# Mutating an antibody Fv against a bacterial WYL domain-containing protein

The target was a bacterial WYL domain-containing protein: MLTIREKIILAILTRHIIQFNYKKENGEMGARTGEPYEIRKTKAGKEILIVWDLSRNSWRSFRMETIRGVKILRKHFRSRRQGYQEVS

The starting Fv, numbered sequentially along each chain, was: VH: EVQLVQSGAEVKKPGESLNISCKASGYTSTYSIIAWVRQLPGKGLEWMGIIYLDDSETRYSPSFQGQVTISADKSISTAYLQWRSLKASDSAVYYCARLHGPDDERGLWGRGTLVTVSS VL: QSVLTQPPSVSGAPGQRVTISCAGSSSKSGLRGAVYWYQQLPGTAPKLLIYGNNKRASGVPDRFSGSKSGTSASLAITGLQAEDEADYYCQSHDTSPPFTPVFGTGTKVTVL

Computed backbone of the complex, before any changes:
Amino acid sequence: MLTIREKIILAILTRHIIQFNYKKENGEMGARTGEPYEIRKTKAGKEILIVWDLSRNSWRSFRMETIRGVKILRKHFRSRRQGYQEVS
Amino acid sequence: EVQLVQSGAEVKKPGESLNISCKASGYTSTYSIIAWVRQLPGKGLEWMGIIYLDDSETRYSPSFQGQVTISADKSISTAYLQWRSLKASDSAVYYCARLHGPDDERGLWGRGTLVTVSS
Amino acid sequence: QSVLTQPPSVSGAPGQRVTISCAGSSSKSGLRGAVYWYQQLPGTAPKLLIYGNNKRASGVPDRFSGSKSGTSASLAITGLQAEDEADYYCQSHDTSPPFTPVFGTGTKVTVL
């Protein structure tokens, strides 16, 4: 079985949409559906996932350590959206 | 049945140009990603770069950046590997392969194109 | 450039078990993605053996098995047969852009 990281890397490379669960700062679980673009290391040394959030139609970042489950959907996306490089 | 069909063997002289092709035949998603892989005589596999067939976005290995051009024609599901000026050191077998999706139980490799560059 | 290290060669008699290691040089280079294994018989194109760390590709005998732990992966061949004499390559992906394939250095399996 692939790990969460292995799934996310594969989805980024093959441009698949993902559904994933994450732990919010308040301890409650959140869920998102989005286009994963990049795993990036911040200046503080943490890894974040850069996602285009399809439900909010905006860029979001999620700390990799907070992601709890990932499903790779069959649906693809194109790498044509601007601005993911500037997301922090 | 999906296959990657590569163009035939080439015998060329140094300084000549070359364009070799890799056609995905059968049912293939427009989201296929094709990698080009070099194998020098007696050596291992070296990835050269990848191309997304749907939008022609390319990503090159640093060792091959500026040395070759990878391109695609989406309408015929074909990827290309091009040299403007061949060197004797380009003599090798060149493979195309489809990058694996999450449910892809089948490895999909072309049979390879032998390129011989000699004076 | 990232590379996955494999032993240059391994050998075994028919019926024996051999293993081939595949390692990244550090936690940030290679082997961070799913691991694939390929067999290349003399004079032929590579053929997929293992995908997703440990799943056998269609038509691959169960004497081939893959595993992954951390930044290290292994291919095992049990019941070694003469037709297993080939070159074997592992492959993974870099986690940093441009998310490119990373091949292992290759291992020649010799059947004694």
């Amino acid at each position: 079985m692939l790990t969460i990281r292995e799934k996310i890397i594969l989805a980024i490379l093959t441009r698949h949409i993902i559904q994933f669960n994450y732990k919010k700062e308040n301890g409650e679980m959140g869920a998102r559906t989005g286009e994963p673009y990049e795993i990036r290391k911040t200046k503080a040394g943490k890894e974040i996932l850069i996602v285009w959030d399809l439900s909010r139609n905006s860029w979001r970042s999620f700390r990799m350590e907070t992601i709890r489950g990932v499903k790779i959907l069959r649906k693809h996306f194109r790498s044509r959206r601007q601005g993911y490089q500037e997301v922090s | 049945e999906v296959q990657l069909v590569q163009s035939g063997a080439e015998v060329k002289k140094p300084g000549e140009s070359l364009n070799i092709s890799c056609k995905a035949s059968g049912y293939t998603s427009t989201y296929s990603i094709i990698a080009w892989v070099r194998q020098l005589p007696g050596k291992g596999l070296e990835w050269m770069g990848i191309i997304y067939l749907d939008d022609s976005e390319t990503r090159y290995s640093p060792s091959f950046q500026g040395q070759v051009t990878i391109s695609a024609d989406k309408s015929i599901s074909t990827a290309y590997l091009q040299w403007r000026s061949l060197k004797a050191s380009d003599s090798a077998v060149y493979y195309c392969a489809r990058l694996h999706g999450p449910d892809d139980e089948r490895g999909l490799w072309g049979r390879g194109t032998l390129v011989t560059v000699s004076s | 450039q990232s590379v996955l290290t494999q032993p240059p060669s391994v050998s075994g008699a028919p019926g024996q078990r051999v293993t081939i290691s595949c390692a990244g040089s550090s936690s940030k280079s290679g082997l961070r993605g799913a691991v694939y294994w390929y067999q290349q018989l003399p004079g032929t194109a590579p053929k997929l053996l293992i995908y997703g760390n440990n799943k056998r590709a269609s038509g691959v005998p169960d004497r081939f098995s893959g595993s992954k732990s951390g930044t290290s992966a292994s291919l095992a061949i049990t019941g070694l047969q003469a037709e297993d004499e080939a070159d074997y390559y592992c492959q993974s992906h870099d986690t940093s852009p441009p998310f490119t394939p990373v091949f292992g250095t290759g291992t020649k399996v010799t059947v004694l």

Every structure here was predicted and every outcome inferred from those models, with nothing measured experimentally.

## The VH loops around target R15

The first step, VH Y31F/Y52I, was predicted to destabilize the complex greatly. VH Y31 had rested against target H76, while VH Y52 had touched target L13 and R15 and hydrogen-bonded to the L13 backbone. An isoleucine side chain cannot make that bond, a plausible cost, but the variant could not be placed reliably on the target. The starting design remained the incumbent, the best design so far.

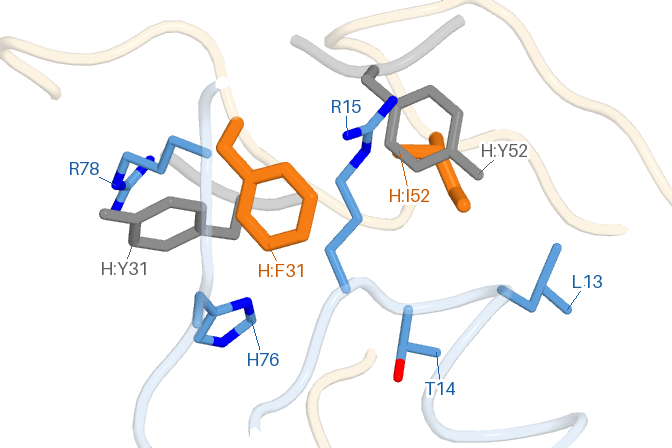
VH Y31F/Y52I near target L13, R15 and H76, with old side chains in gray, new ones in orange and target residues in blue. Throughout, dashed lines are the polar contacts of just the one model drawn; the text goes by what most predictions agree on, which may be fewer bonds.

With VH D54N/E57L, the modelled interface deteriorated sharply. Both acidic residues had formed salt bridges with target R15, and both replacements were neutral. No dependable binding geometry emerged, so lost charge pairing was only the likely explanation.

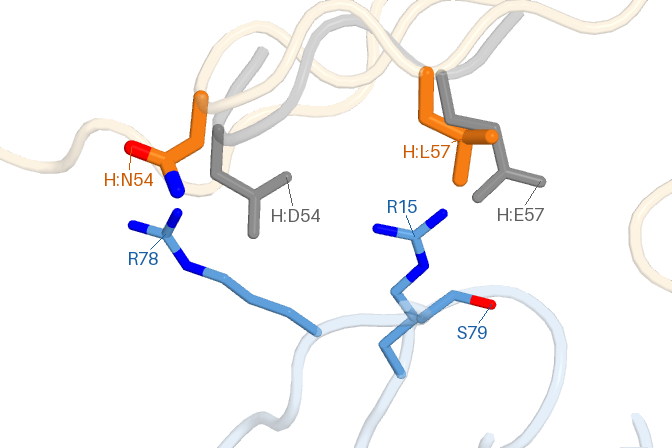
VH D54N/E57L, overlaid on the incumbent's pose, beside target R15, R78 and S79.

Pairing VH D55G with VL G33V was predicted to destabilize the complex severely. VH D55 had also formed a salt bridge with target R15, and VL G33 had grazed target E6 and I9. Lost charge or added bulk beside the target helix could have been responsible, but the variant's placement was too uncertain to tell.

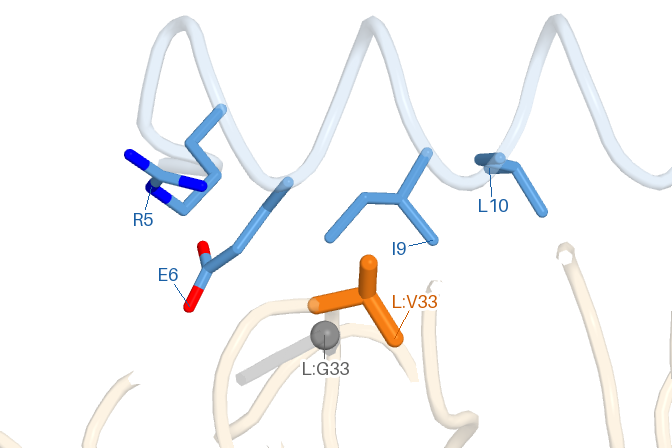
VL G33V, overlaid on the incumbent's pose, beside target R5, E6, I9 and L10.

## CDR-H3 and the surface around target H16

The next step combined VH G101D with VL N54D, and the modelled interface improved. Where the glycine had only brushed target L10 and T14, VH D101 lay against target H16 and hydrogen-bonded to H16 and H76, a natural pairing of carboxylate and histidine. VL D54 turned a marginal contact with target M1 into a hydrogen bond to its backbone. Nearby, VH P102 gained target T14 as VH L99 lost target L13. Either mutation could have driven the gain, and both entered the incumbent.

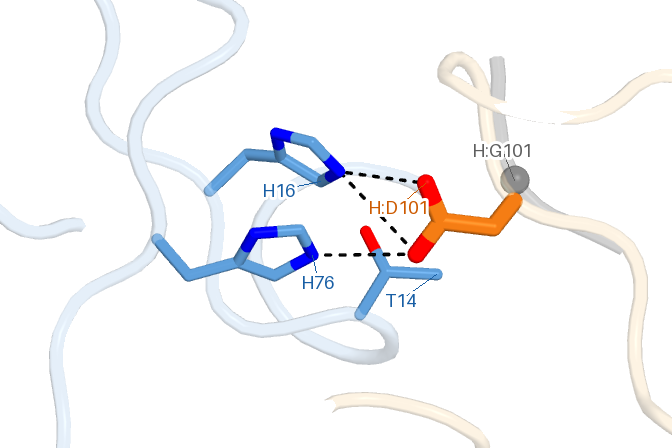
VH G101D with target T14, H16 and H76.

VH R59K/D103W was predicted to stabilize the complex further. VH R59 had sat near the like charges of target R15 and R80, whereas the lysine made no persistent contact, perhaps easing repulsion. VH D103 had touched only target R74. The much larger tryptophan spread across target H16, L73 and R74 and hydrogen-bonded to the backbone of I72 and L73, suggesting that this surface suited a broad ring. Both mutations were carried forward.

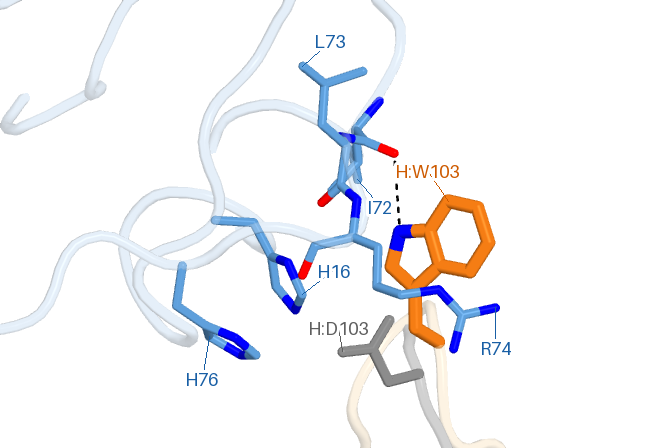
VH D103W with target H16, I72, L73 and R74.

The modelled interface deteriorated under VH P102L and VL Y36A. VH P102 had nestled among target L10, T14, H16 and I72, of which leucine kept only L10 and I72. VH D101 lost its hydrogen bond to target H76, and VH W103 lost its bonds to the target backbone, so the rigid proline may have been positioning its neighbours. VL A36 also gave up a faint contact with target L10.

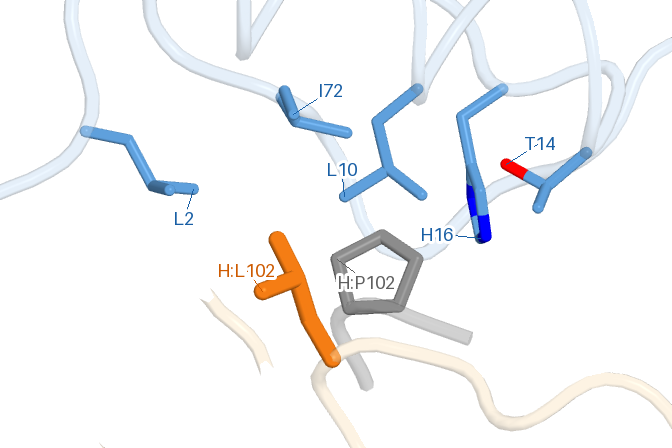
VH P102L among target L10, T14, H16 and I72.

## CDR-L1 and the target's N-terminal helix

VH Y31N with VL R32I left the modelled interface about as it was. VH N31 kept contact with target H76 but lost the tyrosine's packing and hydrogen bond with target R78. VL I32, which only skimmed target I9, shed the arginine's salt bridge to target E47 along with its closeness to the positive target R5. Losses and relief may have cancelled, and the incumbent stayed.

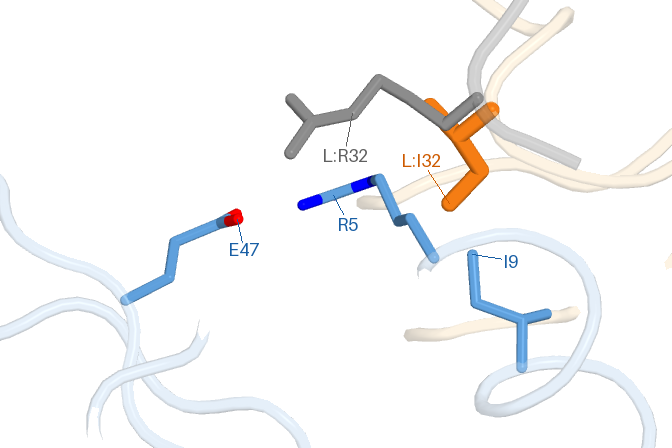
VL R32I with target R5, I9 and E47.

Reverting VH W103D alongside VL G33A was predicted to destabilize the complex. The aspartate held on to target R74 alone, giving up H16, L73 and the backbone hydrogen bonds. VL A33 gained contact with target I9 and several nearby contacts rearranged, but this apparently did not make up for the missing ring.

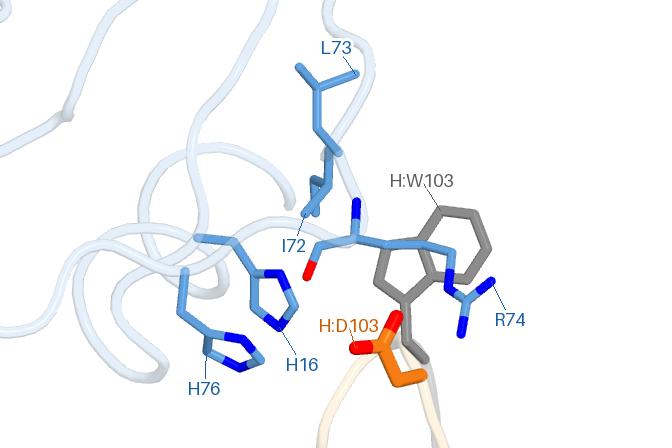
VH W103D with target H16, I72, L73 and R74.

Predicted stability was essentially unchanged by VL R32G/T95D. Removing the arginine again eliminated both attraction to target E47 and repulsion from target R5. VL D95 formed a salt bridge and a backbone hydrogen bond with target R5, where threonine had made no lasting contact. Charged groups must give up some water to pair, which may explain the lack of benefit. Neither mutation was kept.

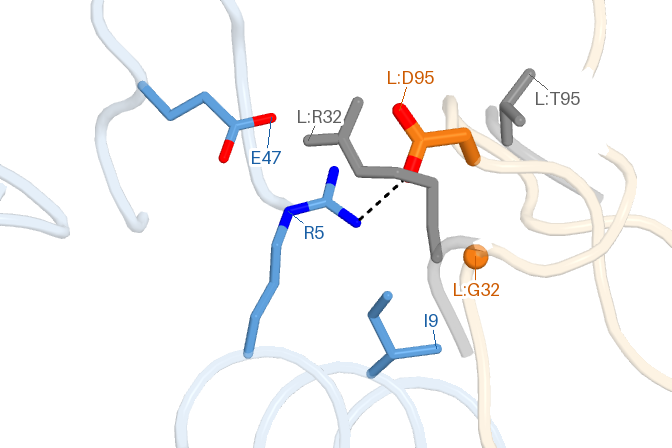
VL R32G/T95D with target R5, I9 and E47.

## CDR-H2, CDR-L2 and the CDR3 loops

After VH Y52D and VL N53F, the modelled interface deteriorated markedly. VH D52 gained a salt bridge to target R15 but lost the tyrosine's hydrogen bond to the target L13 backbone. VL F53 lay against target L2 and E6, replacing a hydrogen bond to E6 with a nonpolar ring beside a charge. The new contacts seemed poor substitutes for the directional bonds they displaced.

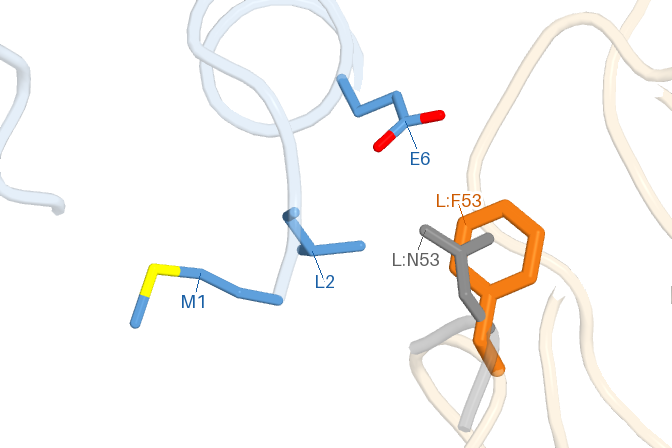
VL N53F with target M1, L2 and E6.

VH D55L together with VL F99S was predicted to destabilize the complex strongly. VH L55 left target R15 for H76 and R78. VL S99 contacted target L13, including a bond between backbones, but abandoned the hydrophobic patch of target I9, I12 and I39 that phenylalanine had covered. The binder shifted as a whole, also breaking the VH D54 salt bridge and the VH Y52 bond to target L13. One or both original residues probably helped set its orientation.

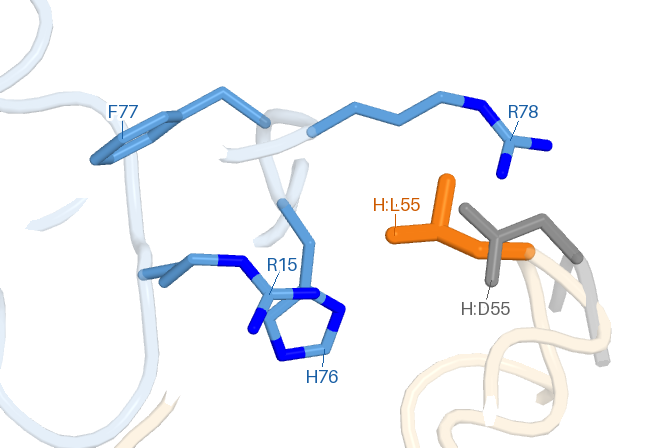
VH D55L near target R15, H76 and R78, with the old binder overlaid on the new pose.

The step to VH D54N/P102T made the modelled interface deteriorate. The neutral VH N54 scarcely reached target R15, its former salt-bridge partner, and VH T102 retained only glancing contact with target L10 and I72. As with leucine there, the hydrogen bonds from VH D101 to target H76 and from VH W103 to the target backbone disappeared, again suggesting a structural role for proline.

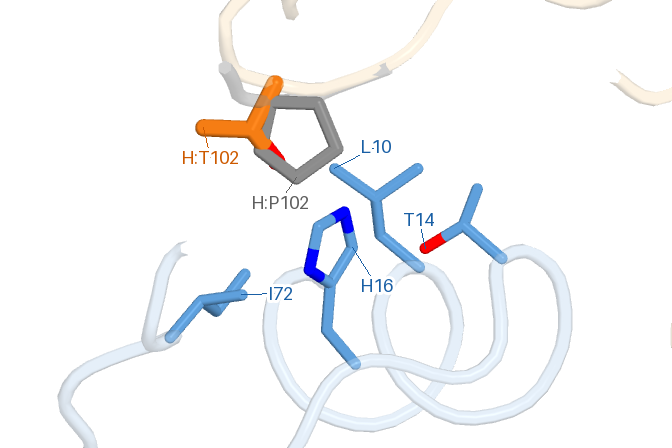
VH P102T among target L10, T14, H16 and I72.

VH E57K/W103D was predicted to destabilize the complex. Reversing the charge at VH 57 replaced the salt bridge to target R15 with slight contacts to target R15 and E86, while VH D103 again reached only target R74. Since separate patches lost contacts together, the cost could not be assigned to either mutation.

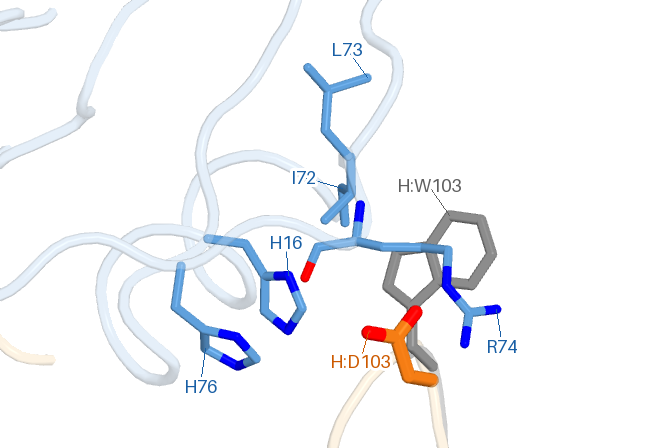
VH W103D beside target H16, L73, R74 and H76.

With VL N53I/H93I, the modelled interface deteriorated. VL I53 touched target M1 and L2 but could not supply the asparagine's hydrogen bond to target E6, and VL 93 moved from target I9 to L13. Elsewhere, VH P102 lost target I72. Both nonpolar replacements of VL N53 had now accompanied a decline, consistent with target E6 preferring a polar partner, though neither was tested alone.

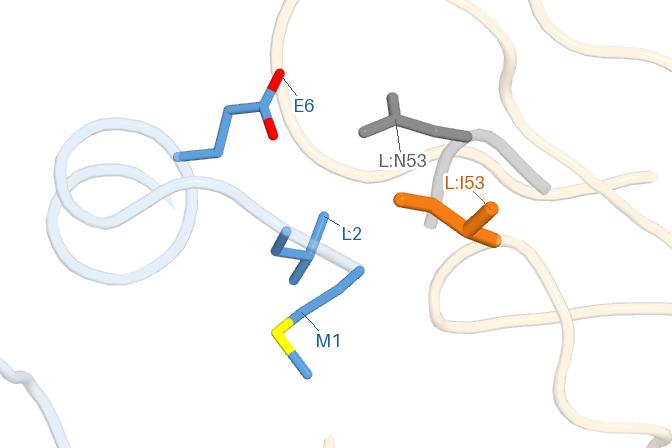
VL N53I with target M1, L2 and E6.

A large predicted destabilization followed VH Y52S/P102V. The short serine hydrogen-bonded to target R15 instead of the L13 backbone. Valine preserved the proline's contacts with target L10, H16 and I72, yet lost T14, and VH W103 still lost its backbone bonds. Similar size thus seemed insufficient to replace proline, just as a hydroxyl without the ring's reach seemed insufficient to replace tyrosine.

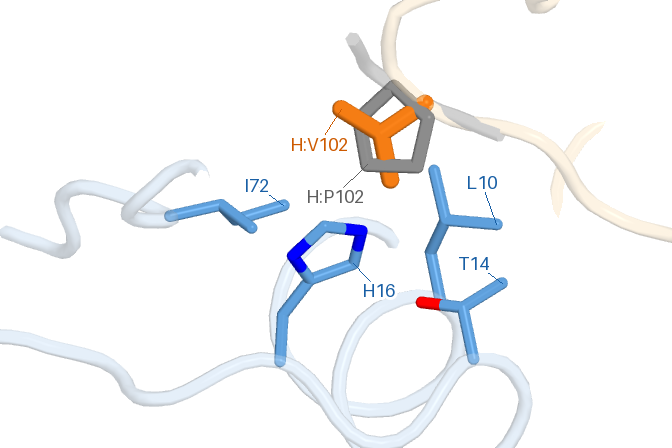
VH P102V among target L10, T14, H16 and I72.

## Along the target helix from E6 to T14

Combining VH I33W with VL P97I was predicted to destabilize the complex. VH I33 had leaned on target T14. The tryptophan instead hydrogen-bonded to the target L13 backbone, while VH Y52 lost its own bond there and VH D54 lost its salt bridge to target R15, as though the bulky ring had displaced them. VL I97 also lacked the proline's contact with target E38.

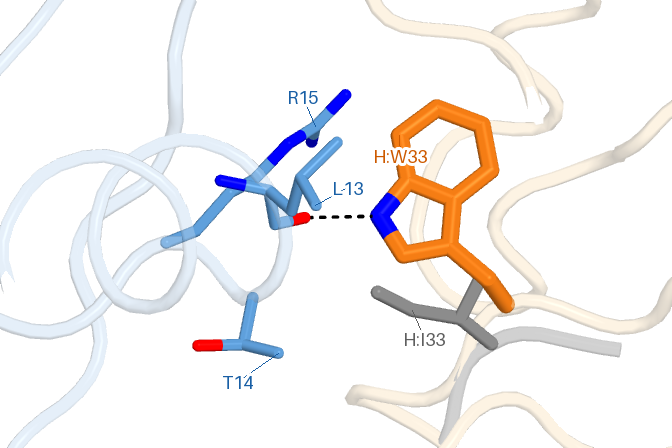
VH I33W with target L13, T14 and R15.

The modelled interface deteriorated with VH D101P/W103D. Proline, which has no polar side-chain group, lost the aspartate's hydrogen bonds to target H16 and H76 and found no stable contact of its own. VH D103 merely grazed target R74. New contacts from VH Y31 and VH D54 apparently could not offset so much lost from CDR-H3.

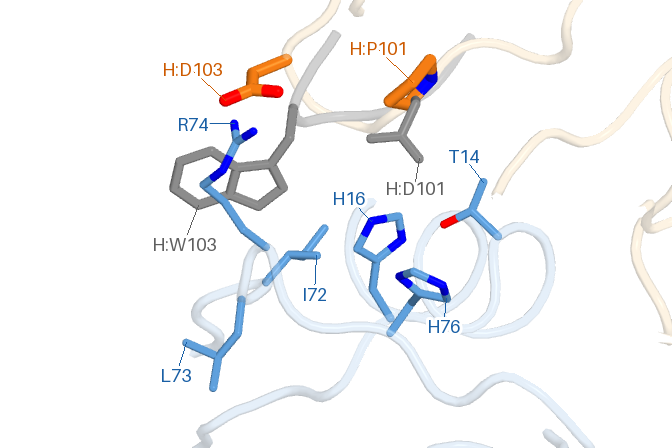
VH D101P/W103D with target H16, I72, L73, R74 and H76.

VL A34F/P98S was predicted to destabilize the complex. VL F34 covered target L2, E6, I9 and L10, where alanine had hardly reached L2 and E6. VL S98 lost the proline's light touch on target I12 and L13, and VL H93 lost target I9. These contacts did not readily explain the result, given how much packing was added.

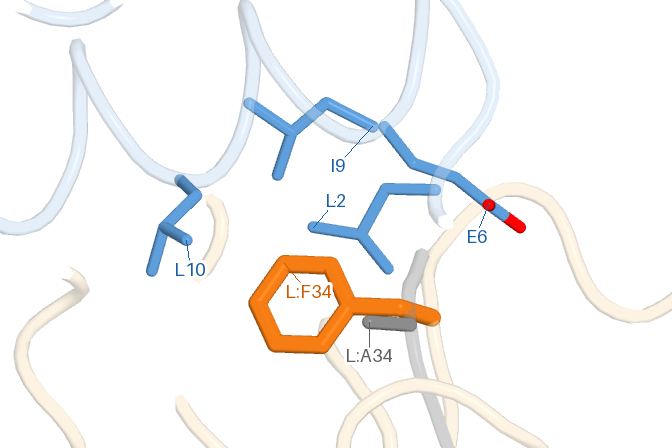
VL A34F with target L2, E6, I9 and L10.

## The interface as a whole

The best design carried VH R59K/G101D/D103W and VL N54D. Its interface was confidently modelled, and its complex was predicted to be far more stable than the starting one.

Its sequence was: VH: EVQLVQSGAEVKKPGESLNISCKASGYTSTYSIIAWVRQLPGKGLEWMGIIYLDDSETKYSPSFQGQVTISADKSISTAYLQWRSLKASDSAVYYCARLHDPWDERGLWGRGTLVTVSS VL: QSVLTQPPSVSGAPGQRVTISCAGSSSKSGLRGAVYWYQQLPGTAPKLLIYGNDKRASGVPDRFSGSKSGTSASLAITGLQAEDEADYYCQSHDTSPPFTPVFGTGTKVTVL

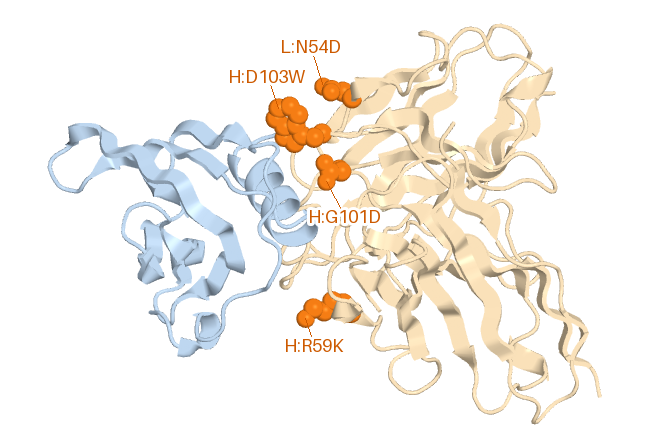
The whole final complex, with the target pale blue, the binder pale orange and the side chains that differ from the start as orange spheres.

Because mutations always came in pairs, preferences at single positions remained inferences. In CDR-H3, the predictions favored a hydrogen-bond acceptor at VH 101 for target H16 and H76, proline at VH 102 to hold the loop, and tryptophan at VH 103 against target H16 and I72 to R74. In CDR-H2, they favored the acidic VH D54, D55 and E57 around target R15, no positive charge close to it, and VH Y52 reaching the target L13 backbone. On the VL side, they favored polar N53 and D54 facing target E6 and M1, and aromatic F99 over target I9, I12 and I39.

The models tolerated the changes tried at VL 32 and VL 95, as well as asparagine at VH 31, without rewarding them. They argued against removing the acids around target R15, replacing VH Y52 or P102, shrinking VH W103, enlarging VH I33, or offering target E6 a nonpolar partner. Overall, the predictions favored new contacts from underused positions that left the established hydrogen bonds and salt bridges intact.